# Editing a nanobody against a UBC core domain protein

The target is a UBC core domain-containing protein from Spirurina.

Target sequence: MFIRRGVYVGAVLRFTLYLPDDFPSQKIPIVLFDEEVFHPHIEPATGELDLKRYFWDGWKPEKHHIYHILLIVQRTFFSFDADIASCVNKEAAKMLRDDREAFRLKAGEIIK

Starting nanobody, numbered sequentially along the chain: QVQLVESGGGLVQPGGSLRLSCAASGFTFGSYTLGWFRQDPGKEREFVAALRIRKDRTAYADSVKGRFTISRDNAKNTLYLQMNNPKPEDTAVYYCARAKIDLLSRYEEIFGYWGQGTQVTVSS

Predicted complex (target, then binder):
């Protein structure tokens, strides 16, 4: 995924969408970024995108579609509607709230 | 052909230490994420720690952060788990595992190759 604007502009992000072996099931698919990404909704240790905030009641095969995940991946880098309590990376969430320029510089430095 | 052989398990006192080893063969050691999982009888396998050697990145379960350290020796093709200050709840069979692809993850589904396990018992 090539980022064309915003805080992550110029980044080329590789991610893997992993479907559980028993898919379709109630298990939520897993999105892992290969690159280190500083973001409120990306787990800092593993690079996992937090999909539980969208699929909190599990995966519903009759309602949820893989293209929903692809839209979420795209939205993650263009919309910053984070509530700190709900973020998997609280350091990133606090920095975004308290010092947007520091967030932008750190996020840009890490993604290089 | 991928083989993972755990060793170093045994009985340990609370507050002591124990180091687990995992001898790896059948693949290029530095090219895949390796990890440790544990399991009590009748329970689901639980993530402990993982190391993506190529990127030198680690992940730990919250229950072991600050007490356990994952490491490796590339010359010996060996993964380690240093268990400091173990607690009775750390009693389990510990499994070494290799990921199917080189991504750092805590999910069992990402890991496709497993050792036979080594028992760790923390006396209460």
């Amino acid at each position: 995924m090539f980022i064309r604007r915003g805080v992550y502009v110029g980044a080329v992000l590789r991610f893997t969408l992993y479907l559980p072996d028993d898919f379709p099931s109630q298990k939520i698919p897993i999105v892992l970024f290969d690159e280190e990404v500083f973001h409120p909704h990306i787990e800092p240790a593993t690079g996992e995108l937090d999909l539980k905030r969208y699929f909190w009641d599990g995966w519903k095969p009759e309602k949820h579609h893989i293209y929903h995940i692809l839209l979420i991946v795209q939205r993650t880098f263009f919309s910053f509607d984070a509530d700190i309590a709900s973020c998997v990376n609280k350091e990133a969430a606090k920095m975004l709230r308290d010092d947007r320029e520091a967030f932008r510089l750190k996020a840009g430095e890490i993604i290089k | 052909q991928v083989q993972l052989v755990e060793s170093g398990g045994g009985l340990v006192q609370p507050g002591g230490s124990l180091r687990l080893s995992c001898a790896a063969s059948g693949f290029t050691f530095g090219s895949y994420t390796l990890g440790w999982f544990r399991q009590d009888p009748g329970k689901e396998r639980e993530f402990v720690a993982a190391l993506r050697i190529r990127k030198d990145r680690t992940a730990y379960a919250d229950s072991v952060k600050g007490r356990f350290t994952i490491s490796r020796d590339n010359a010996k093709n060996t993964l380690y788990l240093q268990m400091n200050n173990p607690k009775p709840e750390d009693t389990a069979v510990y499994y070494c595992a290799r990921a199917k692809i080189d991504l750092l993850s805590r999910y069992e589904e990402i890991f496709g190759y497993w050792g036979q396990g080594t028992q760790v018992t923390v006396s209460s």

All structures and effects described here are computed predictions, and real binding may differ.

## 1. Leu103→Gly

Q: Does Leu103→Gly, in the binder's CDR3, damage binding to the target?

A: It doesn't; predicted binding improves. The leucine lay against the target's Thr16, Leu32 and Asp34, whereas glycine only grazes Leu32. Meanwhile, the binder's Lys55 gains a salt bridge to Asp34. Removing a greasy side chain from beside this acid may give a charged partner room to approach. This variant becomes the running best.

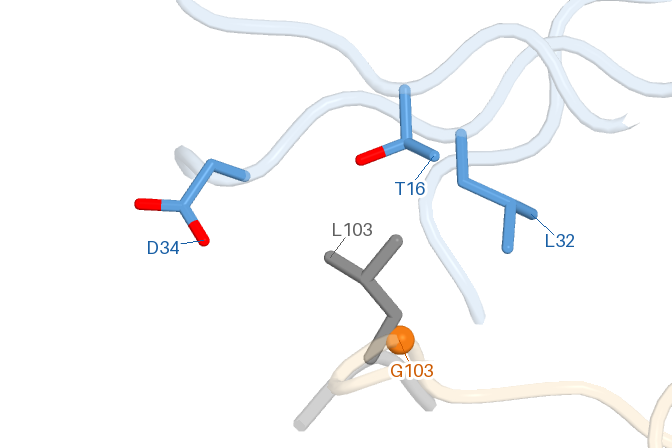
Leu103→Gly near the target's Thr16, Leu32 and Asp34, with the old side chain in gray, the new in orange and target residues in blue. Here and below, any dashes link polar atoms that lie close in one sampled model; the text counts only contacts that most of the models share.

## 2. Ile110→Leu

Q: Can Ile110→Leu, also in CDR3, be regarded as beneficial for engaging the target?

A: No, it is predicted to be detrimental. Both side chains rest against the target's strand residues Tyr18 and Ile30, and the binder's Ile101 even gains contact with target Thr16. The contacts therefore don't explain the loss, though isoleucine's branching may fit better. The edit is dropped.

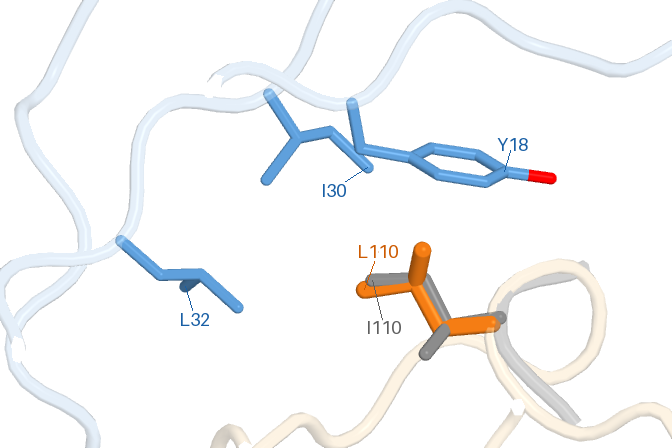
Ile110→Leu beside the target's Tyr18, Ile30 and Leu32.

## 3. Arg57→Tyr/Ile110→Ala

Q: After Arg57→Tyr/Ile110→Ala, does the binder hold the target more or less avidly?

A: Far less avidly, the prediction suggests. In the running best, Arg57 of CDR2 hydrogen-bonds to the backbone of target Pro44, and Ile110 leans on target Tyr18 and Ile30. The variant cannot be placed reliably on the target. Losing a long hydrogen-bond donor or shrinking a hydrophobic side chain could each be responsible, and neither edit is kept.

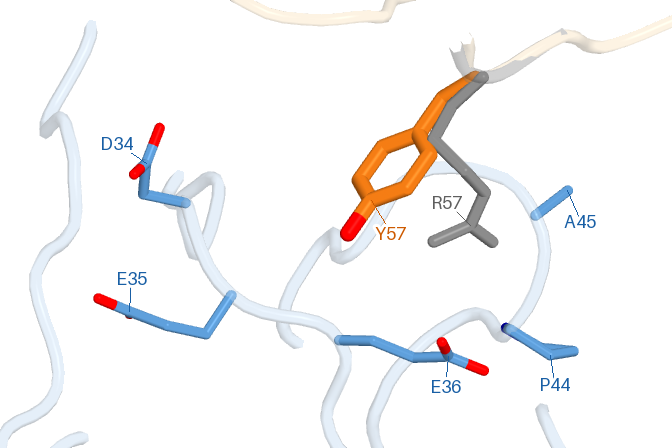
Arg57→Tyr, with the variant laid onto the earlier design's pose, near the target's Glu36, Pro44 and Ala45.

## 4. Ile101→Phe

Q: Suppose someone swapped in Ile101→Phe in CDR3. Would that be an upgrade for binding?

A: Yes, a predicted upgrade. Isoleucine only brushed the target's Thr16 and Leu32, while phenylalanine settles against both and against Tyr18. A broad aromatic ring seems well suited to covering these largely nonpolar strand residues. The edit joins Gly103 in the running best.

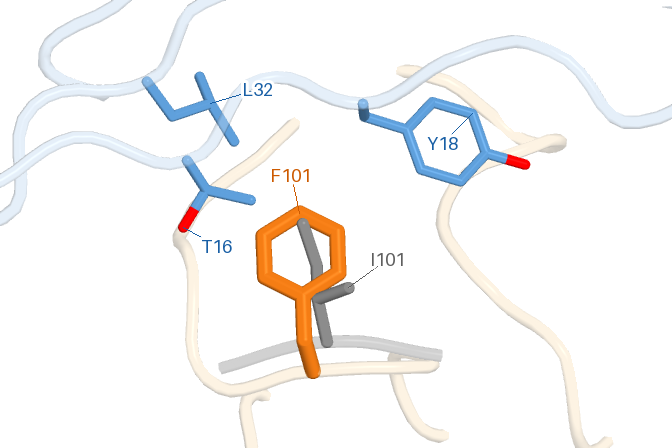
Ile101→Phe beside the target's Thr16, Tyr18 and Leu32.

## 5. Arg54→Tyr

Q: Does Arg54→Tyr, in CDR2, harm binding?

A: It does; modelled binding suffers. Arginine formed a salt bridge with Asp34 in a target loop, and tyrosine makes no lasting contact with the target. A neutral ring cannot replace that charge pairing, which probably accounts for the decline. Arg54 stays.

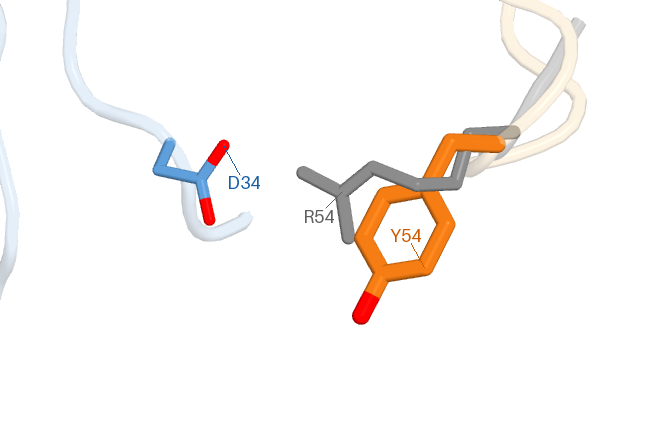
Arg54→Tyr near the target's Asp34.

## 6. Tyr107→Phe

Q: Can Tyr107→Phe, in CDR3, be counted as helpful for engaging the target?

A: No, it is predicted to be highly detrimental. Phenylalanine still lies against the target's Ile30 and Glu48, but it lacks the hydroxyl that hydrogen-bonded to Glu48. The likely lesson is that a side chain covering this carboxylate should also offer it a polar partner. The running best is unchanged.

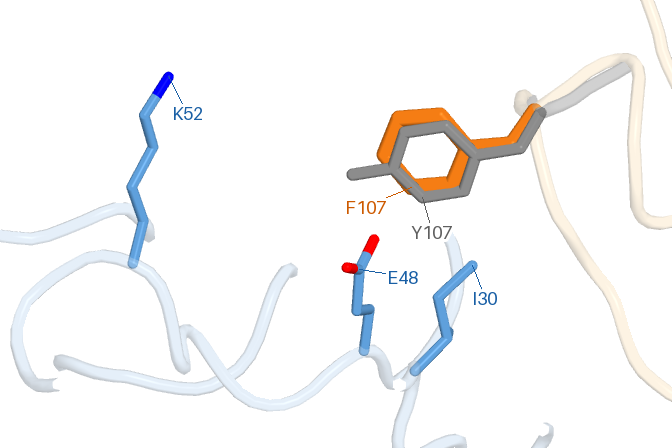
Tyr107→Phe among the target's Ile30, Glu48 and Lys52.

## 7. Arg57→Tyr/Thr58→Trp

Q: With Arg57→Tyr/Thr58→Trp in CDR2, is binding more or less avid?

A: Much less avid, according to the model, which finds no convincing bound arrangement. In the running best, Arg57 forms a salt bridge with target Glu36 and a hydrogen bond to the Pro44 backbone, while Thr58 just skims target Ala45. Both variants carrying Tyr57 fare badly, which casts suspicion on losing the arginine, but each includes a second edit. Neither change is carried forward.

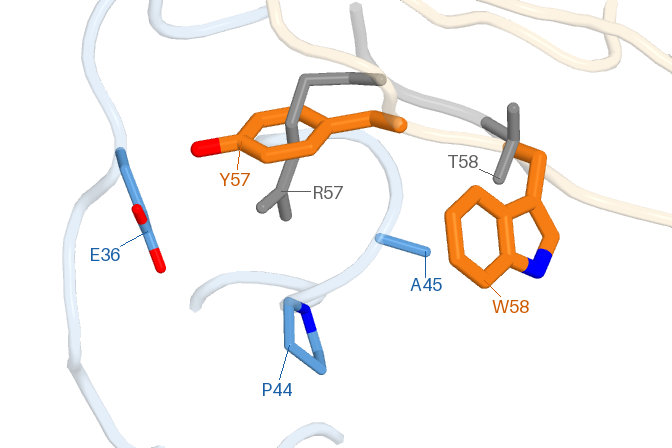
Arg57→Tyr/Thr58→Trp near the target's Glu36, Pro44 and Ala45.

## 8. Ser105→Phe

Q: Suppose Ser105→Phe were introduced in CDR3. Would binding be upgraded?

A: No, the prediction is a large downgrade. Serine sits in light contact with the target's Leu32 and Thr46, and with phenylalanine there the binder has no dependable placement. The ring may be too bulky for the space or may distort the loop, so a light contact need not signal room to grow. Ser105 stays.

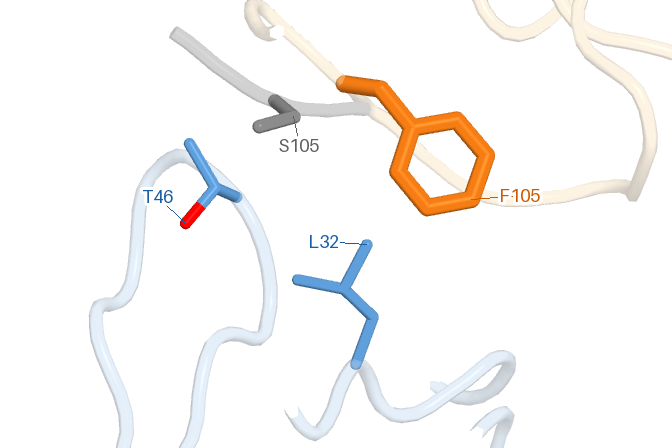
Ser105→Phe near the target's Leu32 and Thr46.

## 9. Phe101→Ile/Ile110→Val

Q: Does Phe101→Ile/Ile110→Val damage binding?

A: It does; binding is expected to suffer. Position 101 loses its hold on the target's Thr16 and Leu32, and position 110 loses Ile30, leaving both smaller side chains against Tyr18. Thinner hydrophobic coverage is a plausible cause. Because the first edit undoes an earlier gain, valine's own effect is unclear. Both are discarded.

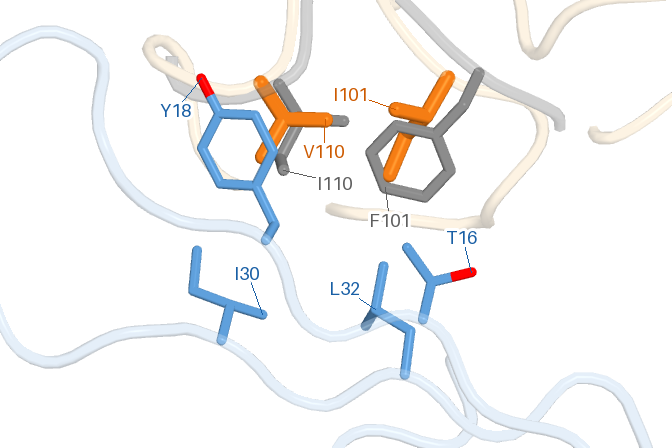
Phe101→Ile/Ile110→Val over the target's Thr16, Tyr18, Ile30 and Leu32.

## 10. Leu104→Thr

Q: Is Leu104→Thr, in CDR3, beneficial for engagement of the target?

A: No, it is computed to be very detrimental. Leucine rests on Thr46 in a target loop, whereas the threonine variant yields no trustworthy complex. Threonine is polar and branches close to the backbone, either of which might unsettle this part of CDR3. Leu104 is retained.

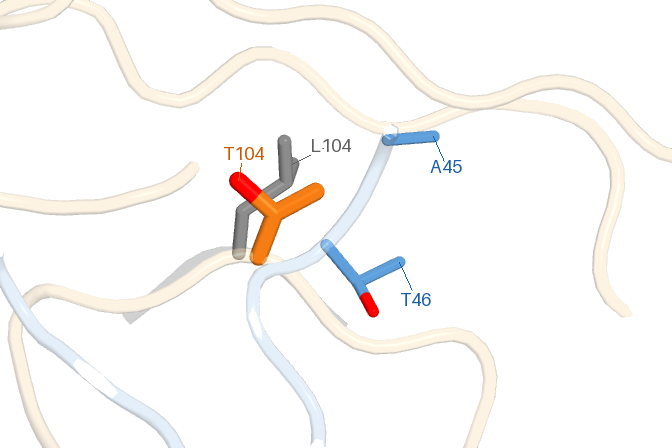
Leu104→Thr near the target's Ala45 and Thr46.

## 11. Thr58→Tyr/Tyr107→Arg

Q: After Thr58→Tyr/Tyr107→Arg, does the binder engage more or less avidly?

A: More avidly, the prediction indicates. Tyr58 only grazes target Ala45, as threonine did. Arg107 keeps the contacts with target Ile30 and Glu48 and replaces the hydrogen bond to Glu48 with a salt bridge. The binder's Glu109 also gains contact with Ile30.

Arginine offers both a hydrocarbon stem and a charged tip, which fits the earlier hint that Glu48 needs a polar partner. Still, neither edit is tested alone, so the credit cannot be divided. Both enter the running best.

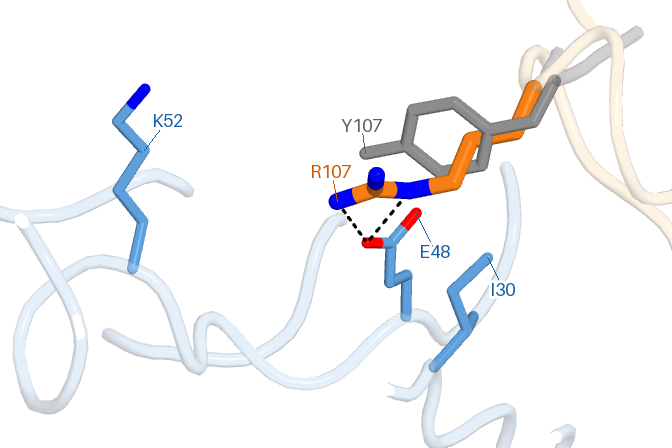
Tyr107→Arg among the target's Ile30, Glu48 and Lys52.

## 12. Leu104→Ala

Q: Suppose someone swapped in Leu104→Ala. Would that be an upgrade?

A: No, more of a wash in the prediction. Alanine still reaches target Thr46, but the surrounding contacts shift. The binder's Ser105 gains a hydrogen bond to Glu48, Arg107 gains one to the Ile28 backbone, and Glu109 meets Lys27. In exchange, Arg57 loses its bond to the Ala45 backbone, and Arg106 and Arg107 no longer press against Thr46 and Glu48, respectively.

These changes may roughly cancel. Since alanine is tolerated, small size alone is unlikely to explain threonine's result. The running best keeps leucine.

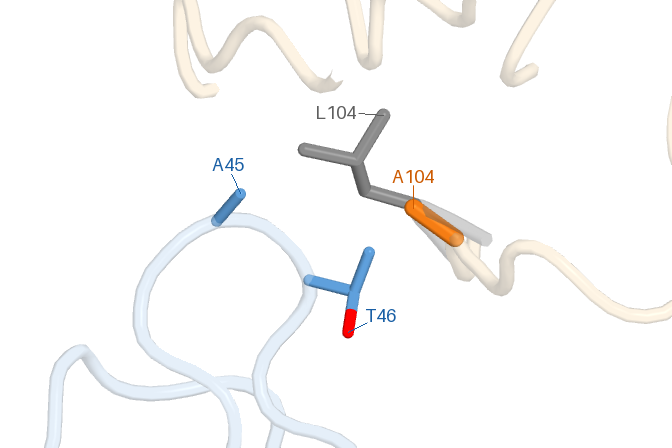
Leu104→Ala near the target's Ala45 and Thr46.

## 13. Phe101→Leu

Q: Does Phe101→Leu impair binding?

A: It does; predicted binding weakens. Leucine makes only glancing contact with the target's Thr16, Tyr18 and Leu32, all of which phenylalanine meets firmly. Together with the isoleucine result, this suggests that the site rewards the ring's reach and flat face beyond simple hydrophobicity. Phe101 stays.

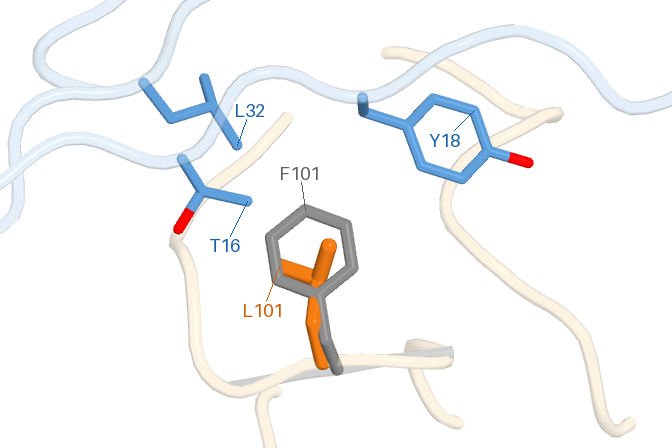
Phe101→Leu beside the target's Thr16, Tyr18 and Leu32.

## 14. Gly30→Ser

Q: Can Gly30→Ser, in CDR1, be regarded as beneficial for binding?

A: No, it is predicted to be inconsequential. Neither glycine nor serine keeps in contact with the target, so a small polar addition here presumably has little to act on. The edit is not adopted.

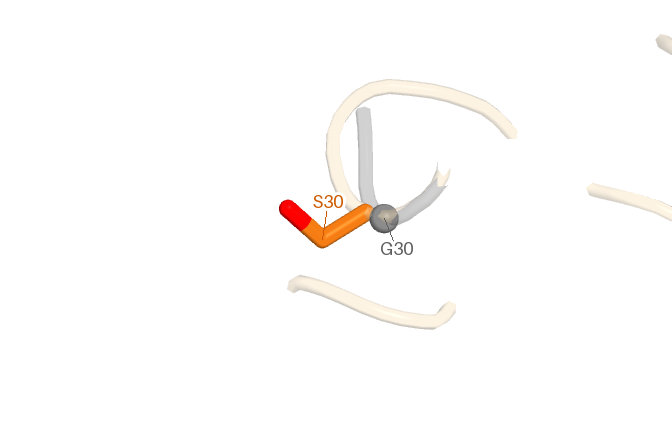
Gly30→Ser, with no target residue close enough to be drawn.

## 15. Ala59→Leu

Q: After Ala59→Leu in CDR2, does the binder hold on more or less avidly?

A: Apparently neither; modelled binding looks about the same. Alanine brushed the target's Ala45 and Thr46, and leucine makes fuller contact with Thr46. However, the binder's Leu104 and Arg106 lose their own contacts with that threonine, so the new side chain seems merely to take their place. Ala59 stays.

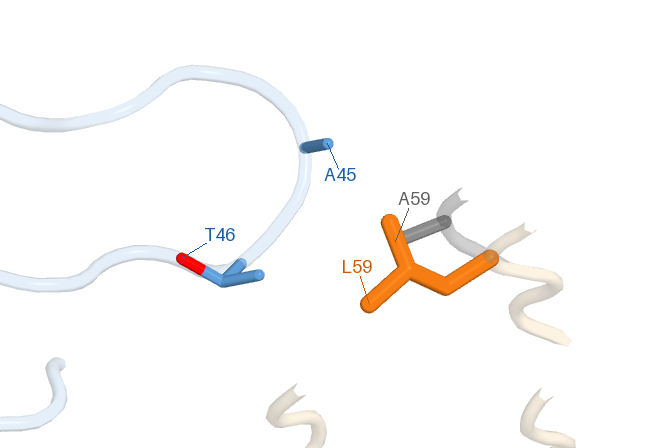
Ala59→Leu near the target's Ala45 and Thr46.

## 16. Phe101→Ile/Leu104→Gly

Q: Suppose Phe101→Ile/Leu104→Gly were swapped in. Would that be an upgrade for binding?

A: No, a steep predicted downgrade. Ile101 loses target Tyr18 and only skims Thr16 and Leu32, while Gly104 is left in faint contact with Leu32 and Thr46. The binder's Arg57, Ser105, Arg106 and Arg107 trade contacts as they did with Ala104. Losing the ring probably contributes, and a second glycine next to Gly103 may leave the loop too flexible, though that edit is never tested alone. Neither is kept.

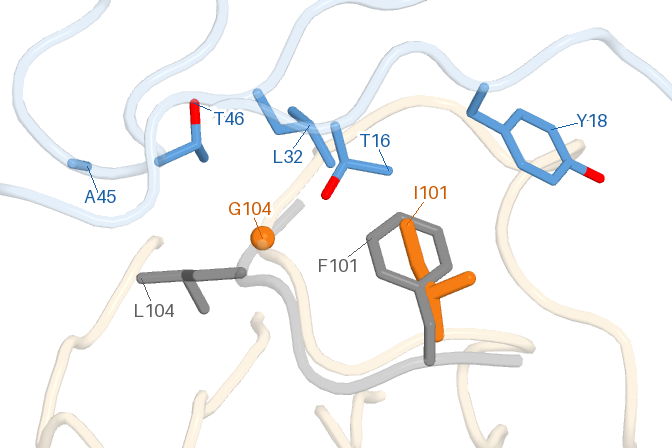
Phe101→Ile/Leu104→Gly near the target's Thr16, Tyr18, Leu32, Ala45 and Thr46.

## What this target wants from a binder

The best design overall is variant 11, which carries Thr58→Tyr/Ile101→Phe/Leu103→Gly/Tyr107→Arg. It is predicted to bind far better than the starting nanobody, with moderate confidence in the modelled interface.

Final sequence: QVQLVESGGGLVQPGGSLRLSCAASGFTFGSYTLGWFRQDPGKEREFVAALRIRKDRYAYADSVKGRFTISRDNAKNTLYLQMNNPKPEDTAVYYCARAKFDGLSRREEIFGYWGQGTQVTVSS

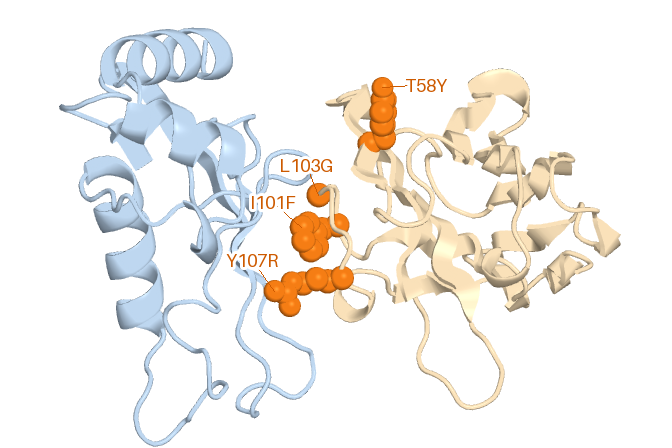
The whole final complex, with the target in pale blue, the binder in pale orange and the side chains that differ from the start as orange spheres.

The predictions favor hydrophobic coverage of the target's strand residues Thr16, Tyr18, Ile30 and Leu32. An aromatic ring at binder position 101 and isoleucine at 110 serve best among the side chains tried. The binder's Lys100 and the backbone of Glu109 add hydrogen bonds to Tyr18.

Around this patch, they favor positive side chains facing the target's acidic loops. The binder's Arg52, Arg54 and Lys55 pair with Asp34, Lys100 with Asp21, Arg106 with Glu43, and Arg107 with Glu48, while Arg57 hydrogen-bonds to the Ala45 backbone. Within CDR3, glycine is preferred to leucine at 103, and either leucine or alanine suits 104, against target Thr46.

The changes to avoid, by these predictions, are losing the charge at binder position 54, leaving 107 without a polar group for Glu48, trading the ring at 101 for an aliphatic side chain, and placing threonine at 104 or a bulky ring at 105. Replacing Arg57 also looks risky, although that evidence comes only from paired edits.